Q: The target is a MORN repeat variant from Variovorax: MAESAARGPSCGASAVMSWTAYSRPTLRSHHQPSMPIDAELNIAEIPYESGAIRFRYARVMAPDRTRWIRHGLFVAYHENGTVASEGQYVDGKEDGPWRDLHPNGQPAAEGRYSAGRQVGAWRFWKPDGTQEPIADYGE

The starting antibody Fv, numbered sequentially along each chain, is: VH: QVQLVQSGAEVKKPGASVKVSCKAFGYSFTSYYIHWVRQAPGQGLEWVGWIYSYDGKTRYAQKFQGRVTMTRDTSISTAYMELSRLRSDDTAVYYCARSRPYPFAPLDSWGQGTMVTVSS VL: DIQMTQSPSSVSASVGDRVTIACQASQYIDHFLNWYQQRPGKAPQLLIYKADILHSGVPSRFSGSGSGTDFTLTINSLQPEDFATYYCQQDYDEPFTFGGGTKLEIK

In silico complex, binder last:
Amino acid sequence: MAESAARGPSCGASAVMSWTAYSRPTLRSHHQPSMPIDAELNIAEIPYESGAIRFRYARVMAPDRTRWIRHGLFVAYHENGTVASEGQYVDGKEDGPWRDLHPNGQPAAEGRYSAGRQVGAWRFWKPDGTQEPIADYGE
Amino acid sequence: QVQLVQSGAEVKKPGASVKVSCKAFGYSFTSYYIHWVRQAPGQGLEWVGWIYSYDGKTRYAQKFQGRVTMTRDTSISTAYMELSRLRSDDTAVYYCARSRPYPFAPLDSWGQGTMVTVSS
Amino acid sequence: DIQMTQSPSSVSASVGDRVTIACQASQYIDHFLNWYQQRPGKAPQLLIYKADILHSGVPSRFSGSGSGTDFTLTINSLQPEDFATYYCQQDYDEPFTFGGGTKLEIK
Repeated sequence: MAESAARGPSCGASAVMSWTAYSRPTLRSHHQPSMPIDAELNIAEIPYESGAIRFRYARVMAPDRTRWIRHGLFVAYHENGTVASEGQYVDGKEDGPWRDLHPNGQPAAEGRYSAGRQVGAWRFWKPDGTQEPIADYGE
Repeated sequence: QVQLVQSGAEVKKPGASVKVSCKAFGYSFTSYYIHWVRQAPGQGLEWVGWIYSYDGKTRYAQKFQGRVTMTRDTSISTAYMELSRLRSDDTAVYYCARSRPYPFAPLDSWGQGTMVTVSS
Repeated sequence: DIQMTQSPSSVSASVGDRVTIACQASQYIDHFLNWYQQRPGKAPQLLIYKADILHSGVPSRFSGSGSGTDFTLTINSLQPEDFATYYCQQDYDEPFTFGGGTKLEIK
């Protein structure tokens, strides 16, 4: 059910929603690094079986028009509606700042991805907020 | 460092239940899913389900729905899988494995496996 | 459910050989495919995730490629410890299904 919505080229949500909270402080046209890509942009919403939103993410149609590629903001939710993960995809792979959150809203992990790989220092916390040892993944 | 240690082998008769444990060491138990994956003798791997150690939420493969129950005890960093109404084709090695509790996270550490033999 | 088909089911090879193992998904799974190595009598171990990223500590003679539905695992210059069974797994959608395995045997 949820995957069929993500597969259809006409099953898009509003592209405007994907850039409001995390891309930049303003939506002015001369702020190029945070601007949406000119490609055909679509927002997918994938629910849990309960109907609560599980994933919401930006995607673009592949150049060969056979599939959607995750590109832009990605948010995953716990079933209670709180954010579980958020970050960006570039050409189908995680890129840039990323964070994961426990169901109580406490940060669980924070760091950066480069082309789908964790890079640099990653910080981790238990659900009670106690920080765990940092992992360093290098460049 | 990260280690998942499972309970010992079990021999059961058809119709019985089995409960396998998986104790976590070296990481924050409540920050991960624990998955259960089984392997019948000479066969491949079959995903049974996961439990989120933080809140105890579960997801089971439809094949096991109604016969499997996954639980955890956060005070001793231990996950459990109980499989009821055992049949001979439930004979398998049962593995626990962890993943981050976010999309597309692989099974990055595995327990040693627990052999469950169901014979009449 | 997404079905994962591996080929070949077994392959015989010698130390030093190059081996390629294929995995095909019954629907598009983007890059969300993992490879596991299982040595005889041992638990599986993560080898590659997201199709082409080596897990920490995995030797560079292993590589993965592919996206969409067709994926490959390549082992360059086989070593004695590489004789094992290899499984692909998709984590795109539940249930998280595995391929049937490819047994790599010494010739």

A: However plausible they look, all the structures and binding effects here are predictions, not measurements.

Q: What happens with VH Ser31Val/Tyr102Lys plus VL Glu94Asp?

A: The design ranks lower than the start. Originally, VH Ser31 grazes the target, VH Tyr102 rests against target Asp100, and VL Glu94 forms a salt bridge with target Arg54. The edited antibody cannot be placed reliably, so contacts cannot explain the result.

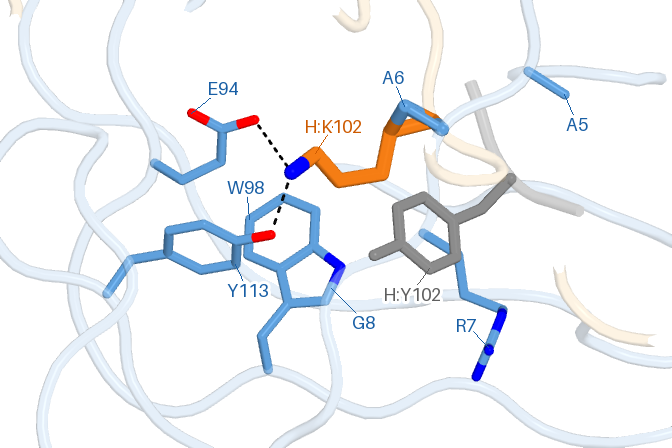
VH Tyr102Lys with target Glu94, Trp98 and Tyr113; close-ups show the old side chain gray, the new one orange and target residues blue. Each close-up shows one of several predicted models, with close polar atoms joined by dashes; the discussion ignores those that don't recur across predictions.

Q: And VH Phe104Tyr with VL Asp30Glu/Phe96Tyr?

A: It comes out far ahead in the prediction and becomes the best design so far. In CDR-H3, Phe104 only brushes target Arg70 and Tyr89, whereas tyrosine lies against Arg70 and hydrogen-bonds to it. The longer VL Glu30 keeps aspartate's salt bridge to that arginine and adds packing. VL Tyr96 gains a faint contact with target Arg54. Better engagement of Arg70 probably helps, though no edit is isolated.

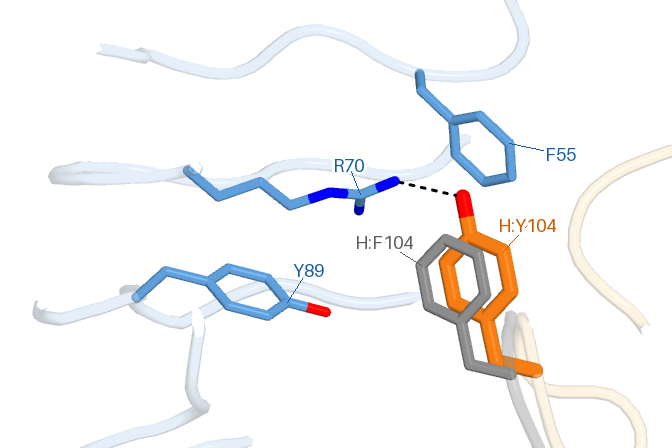
VH Phe104Tyr with target Phe55, Arg70 and Tyr89.

Q: Building on that, what does VL His31Tyr do?

A: It is predicted to be damaging and is dropped. This CDR-L1 position trades light contacts with target Gly92 and Glu94 for one with Arg67. Elsewhere, target Arg54 loses its salt bridge to VL Glu94, which may outweigh its separation from the like-charged VH Arg59.

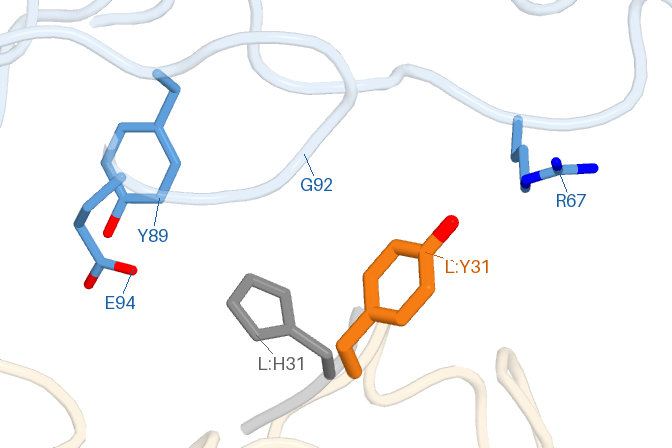
VL His31Tyr with target Arg67, Gly92 and Glu94.

Q: How about VH Thr30Ala/Ser31Phe/Tyr102Lys?

A: This is expected to be a much weaker binder. Ala30 loses a glancing contact with target Pro127, and Phe31 swaps serine's hydrogen bond to target Glu132 for packing against His102. Lys102 merely skims target Asp100 and Tyr113, where tyrosine covers Asp100, Ala108 and Ala109. That strand surface may prefer a ring to a flexible charge, but the edits cannot be separated.

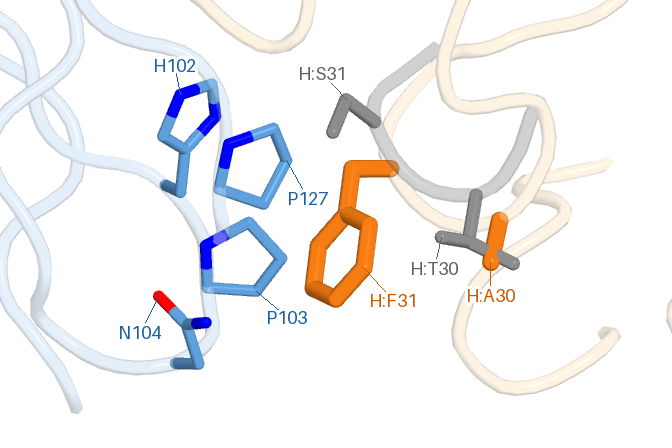
VH Thr30Ala/Ser31Phe with target His102 and Pro127, the old binder laid onto the new pose.

Q: What about VH Ser28Tyr/Thr30Trp/Pro103Met?

A: It ranks far lower. In CDR-H1, Tyr28 extends serine's contact with target Lys126 to Glu132 and Pro133, while Trp30 covers target Trp125 through Pro127 and Glu132. In CDR-H3, Met103 keeps target Phe55 but exchanges Ala76 for Phe74. The pose shifts, suggesting that the added bulk or the lost proline disturbs the fit despite the new contacts.

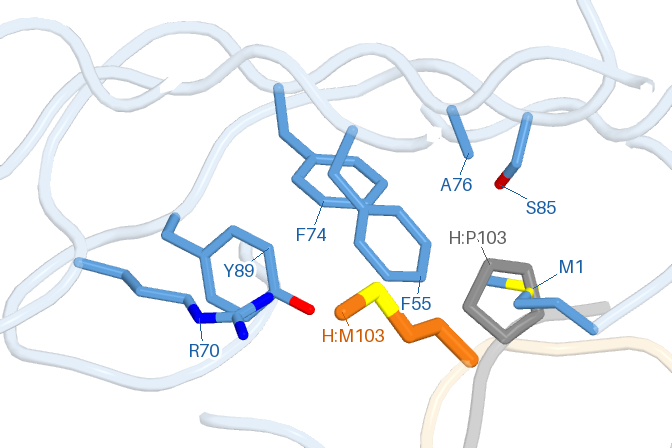
VH Pro103Met with target Phe55, Phe74 and Ala76.

Q: And VH Ala105Arg?

A: The design is predicted to bind much more weakly. Neither side chain holds a target contact, yet the antibody shifts: VH Tyr102 leaves target Asp100, and VH Pro103 leaves target Phe55 and Ala76. A long, charged residue here probably disrupts how CDR-H3 sits.

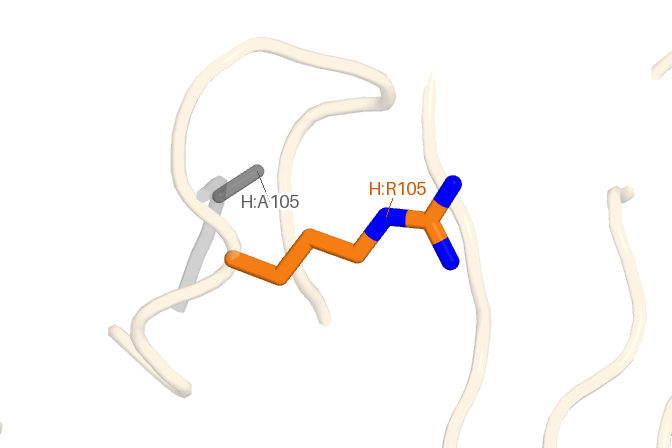
VH Ala105Arg, with no target residue close enough to draw.

Q: What does VH Pro103Ile do?

A: It comes out behind in the prediction. Like methionine, isoleucine contacts target Phe55 and Phe74 instead of Phe55 and Ala76. The bridge from VL Glu94 to target Arg54 also goes. Hydrophobicity alone seems insufficient; proline's compact ring and restricted backbone may suit this patch.

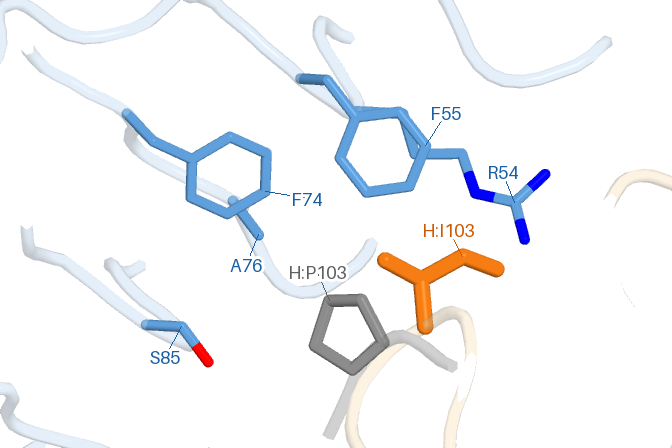
VH Pro103Ile with target Phe55, Phe74 and Ala76.

Q: And VH Tyr102Phe?

A: The edit is predicted to be advantageous and is carried forward. The ring still covers target Asp100, Ala108 and Ala109, so the hydroxyl appears dispensable. A shift in pose creates salt bridges from VH Arg59 to target Glu79 and from VH Arg100 to target Glu132. These may more than repay the lost bridge between VL Glu94 and target Arg54.

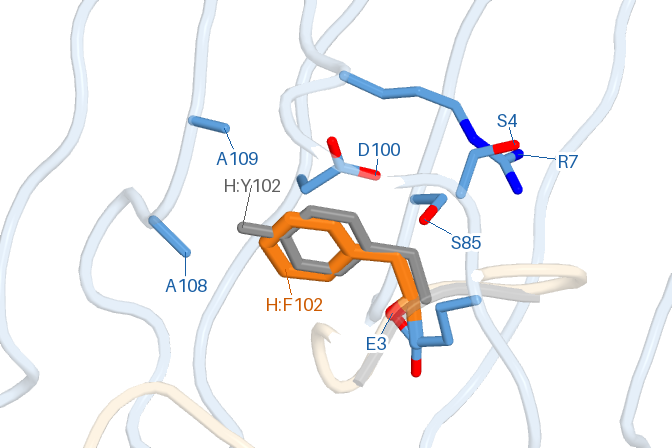
VH Tyr102Phe with target Asp100, Ala108 and Ala109.

Q: What if VH Ala105Arg and VL His31Tyr come together?

A: The pair ranks far lower than the best design so far. VL Tyr31 firms up histidine's light contact with target Gly92, but VH Arg105, unlike alanine, puts a positive charge near target Arg54. The pose moves, and VH Ser31 loses its hydrogen bond to target Glu132. Arginine is the likelier cause, given its large penalty alone.

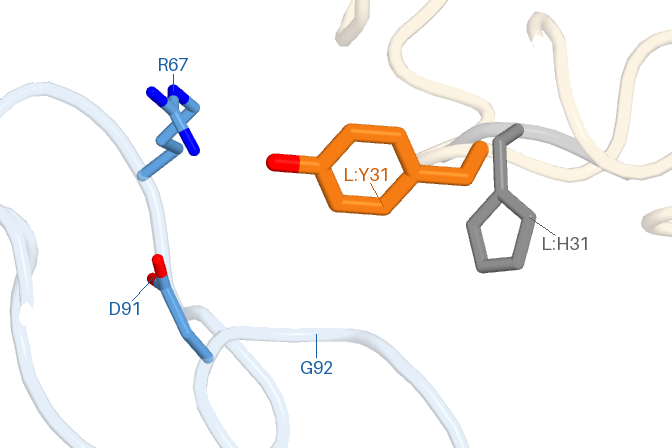
VL His31Tyr with target Arg67, Asp91 and Gly92.

Q: And VH Tyr33Lys with VL His31Tyr?

A: This design is predicted to bind more tightly, and both edits stay. Where histidine grazes target Gly92, VL Tyr31 lies against target Lys93 and hydrogen-bonds to target Glu94. VH Lys33 gives up tyrosine's faint contact with target Glu3. In the shifted pose, VH Phe102 also reaches target Ala84 and Leu101, though some other VH contacts disappear. Since His31Tyr alone ranks lower in an earlier design, its value seems to depend on context, and neither edit can take sole credit.

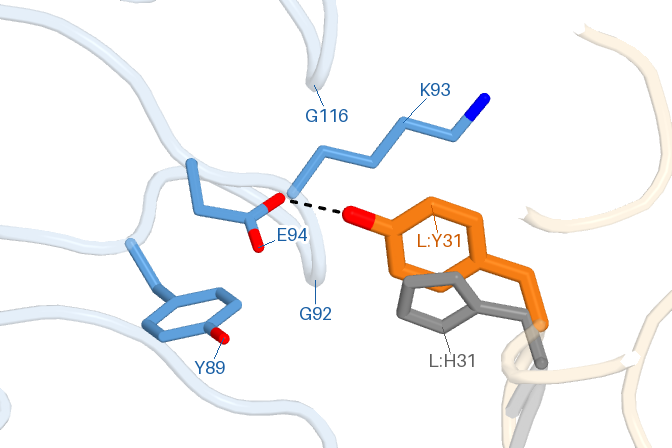
VL His31Tyr with target Gly92, Lys93 and Glu94.

Q: What about the reversal VL Glu30Asp?

A: It is predicted to be damaging, so glutamate stays. Aspartate loses both the packing and the salt bridge with target Arg70, and only brushes target Gly92. The charge is unchanged, so glutamate's extra reach probably matters in this pose.

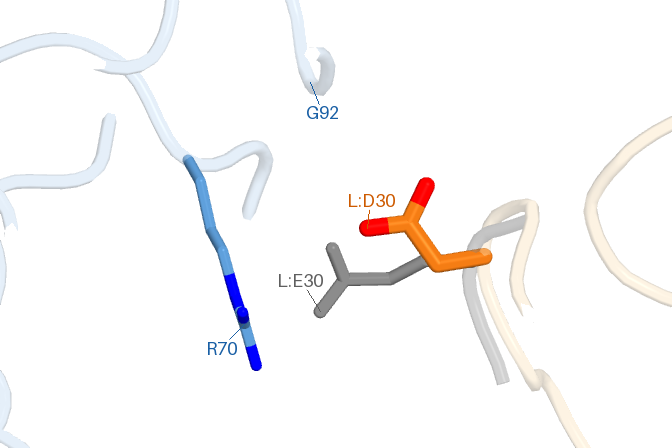
VL Glu30Asp with target Arg70 and Gly92.

Q: How does VH Ser28Asp/Lys57Gly/Tyr104Gly fare?

A: It is expected to be a weaker binder. Asp28 sits against target Lys126 as serine does. The glycines remove CDR-H2 Lys57's salt bridge to target Glu79 and Tyr104's hydrogen bond to target Arg70, along with their packing. Either loss could contribute.

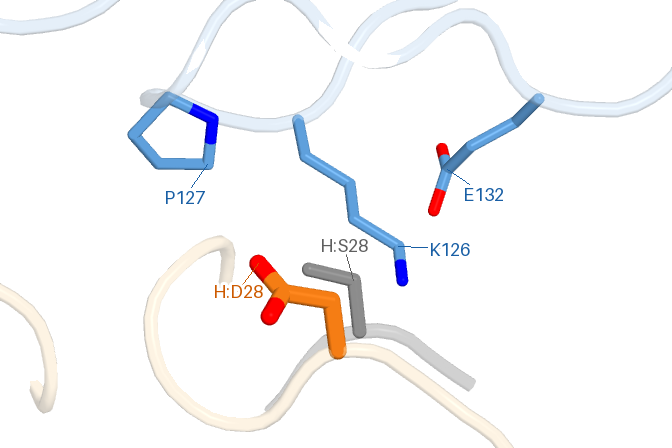
VH Ser28Asp with target Lys126, Pro127 and Glu132.

Q: And VH Tyr52Gln with VL Asp52Arg/Asp93Trp?

A: That comes out far behind in the prediction. Beforehand, VH Tyr52 rests on target Pro103, VL Asp52 pairs with target Arg117, and VL Asp93 grazes target Arg54. Reversing the charge beside Arg117 could cause repulsion, but no dependable pose emerges to support that explanation.

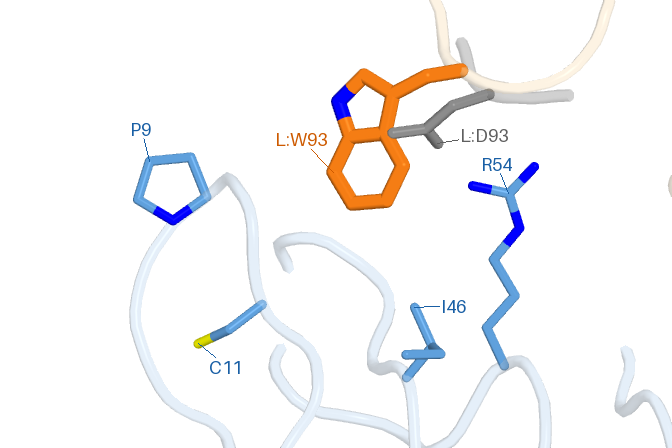
VL Asp93Trp with target Ile46 and Arg54, the variant laid onto the earlier design's pose.

Q: What does VL Tyr28Asn do?

A: It is predicted to be tolerated, ranking about level, and is not adopted. Both side chains lie against target Arg67, so this contact apparently needs no aromatic ring.

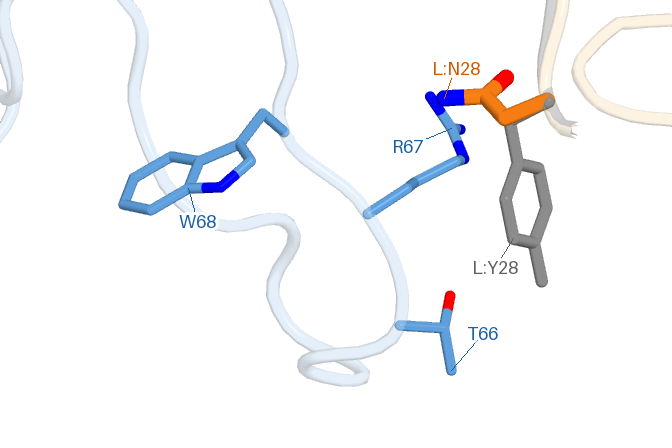
VL Tyr28Asn with target Thr66, Arg67 and Trp68.

Q: Which design is best overall?

A: The one carrying VH Tyr33Lys/Tyr102Phe/Phe104Tyr and VL Asp30Glu/His31Tyr/Phe96Tyr. It ranks far higher than the start, with a confidently predicted interface.

Its sequence is: VH: QVQLVQSGAEVKKPGASVKVSCKAFGYSFTSYKIHWVRQAPGQGLEWVGWIYSYDGKTRYAQKFQGRVTMTRDTSISTAYMELSRLRSDDTAVYYCARSRPFPYAPLDSWGQGTMVTVSS VL: DIQMTQSPSSVSASVGDRVTIACQASQYIEYFLNWYQQRPGKAPQLLIYKADILHSGVPSRFSGSGSGTDFTLTINSLQPEDFATYYCQQDYDEPYTFGGGTKLEIK

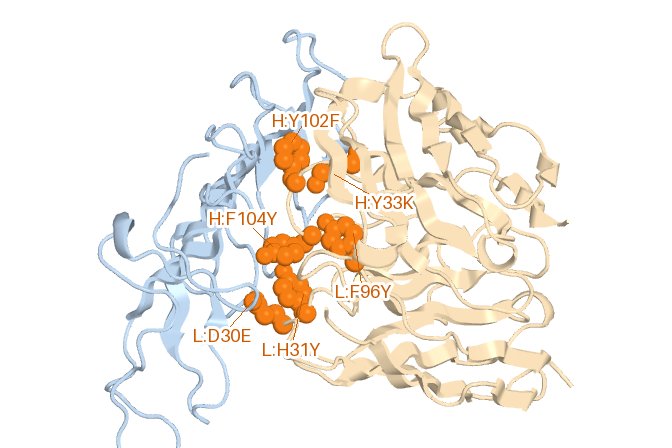
The final complex, with the target pale blue, the binder pale orange and side chains that differ from the start as orange spheres.

Q: What does this target want from a binder?

A: The predictions favor CDR-H3 rings against the target's strands: phenylalanine at VH 102 over Ala84, Asp100, Leu101 and Ala108, proline at VH 103 on Phe55 and Ala76, and a hydrogen-bonding tyrosine at VH 104 on Arg70. VL Phe32 and the long, acidic VL Glu30 engage that same arginine.

Around this core they favor complementary charges: VH Lys57 and Arg59 facing target Glu79, VL Lys50 facing target Glu94, VL Asp52 facing target Arg117, and VL Glu94 facing target Arg54. Tyrosines at VH 52 and 54 cover the target's Pro103 loop, while VL Tyr31 is favored only in the combination that includes VH Lys33.

They disfavor arginine at VH 105, larger hydrophobic replacements for VH Pro103, and shortening VL Glu30. Less certainly, since these come in groups of edits, they also disfavor lysine at VH 102, bulky additions to CDR-H1 and removing charged partners.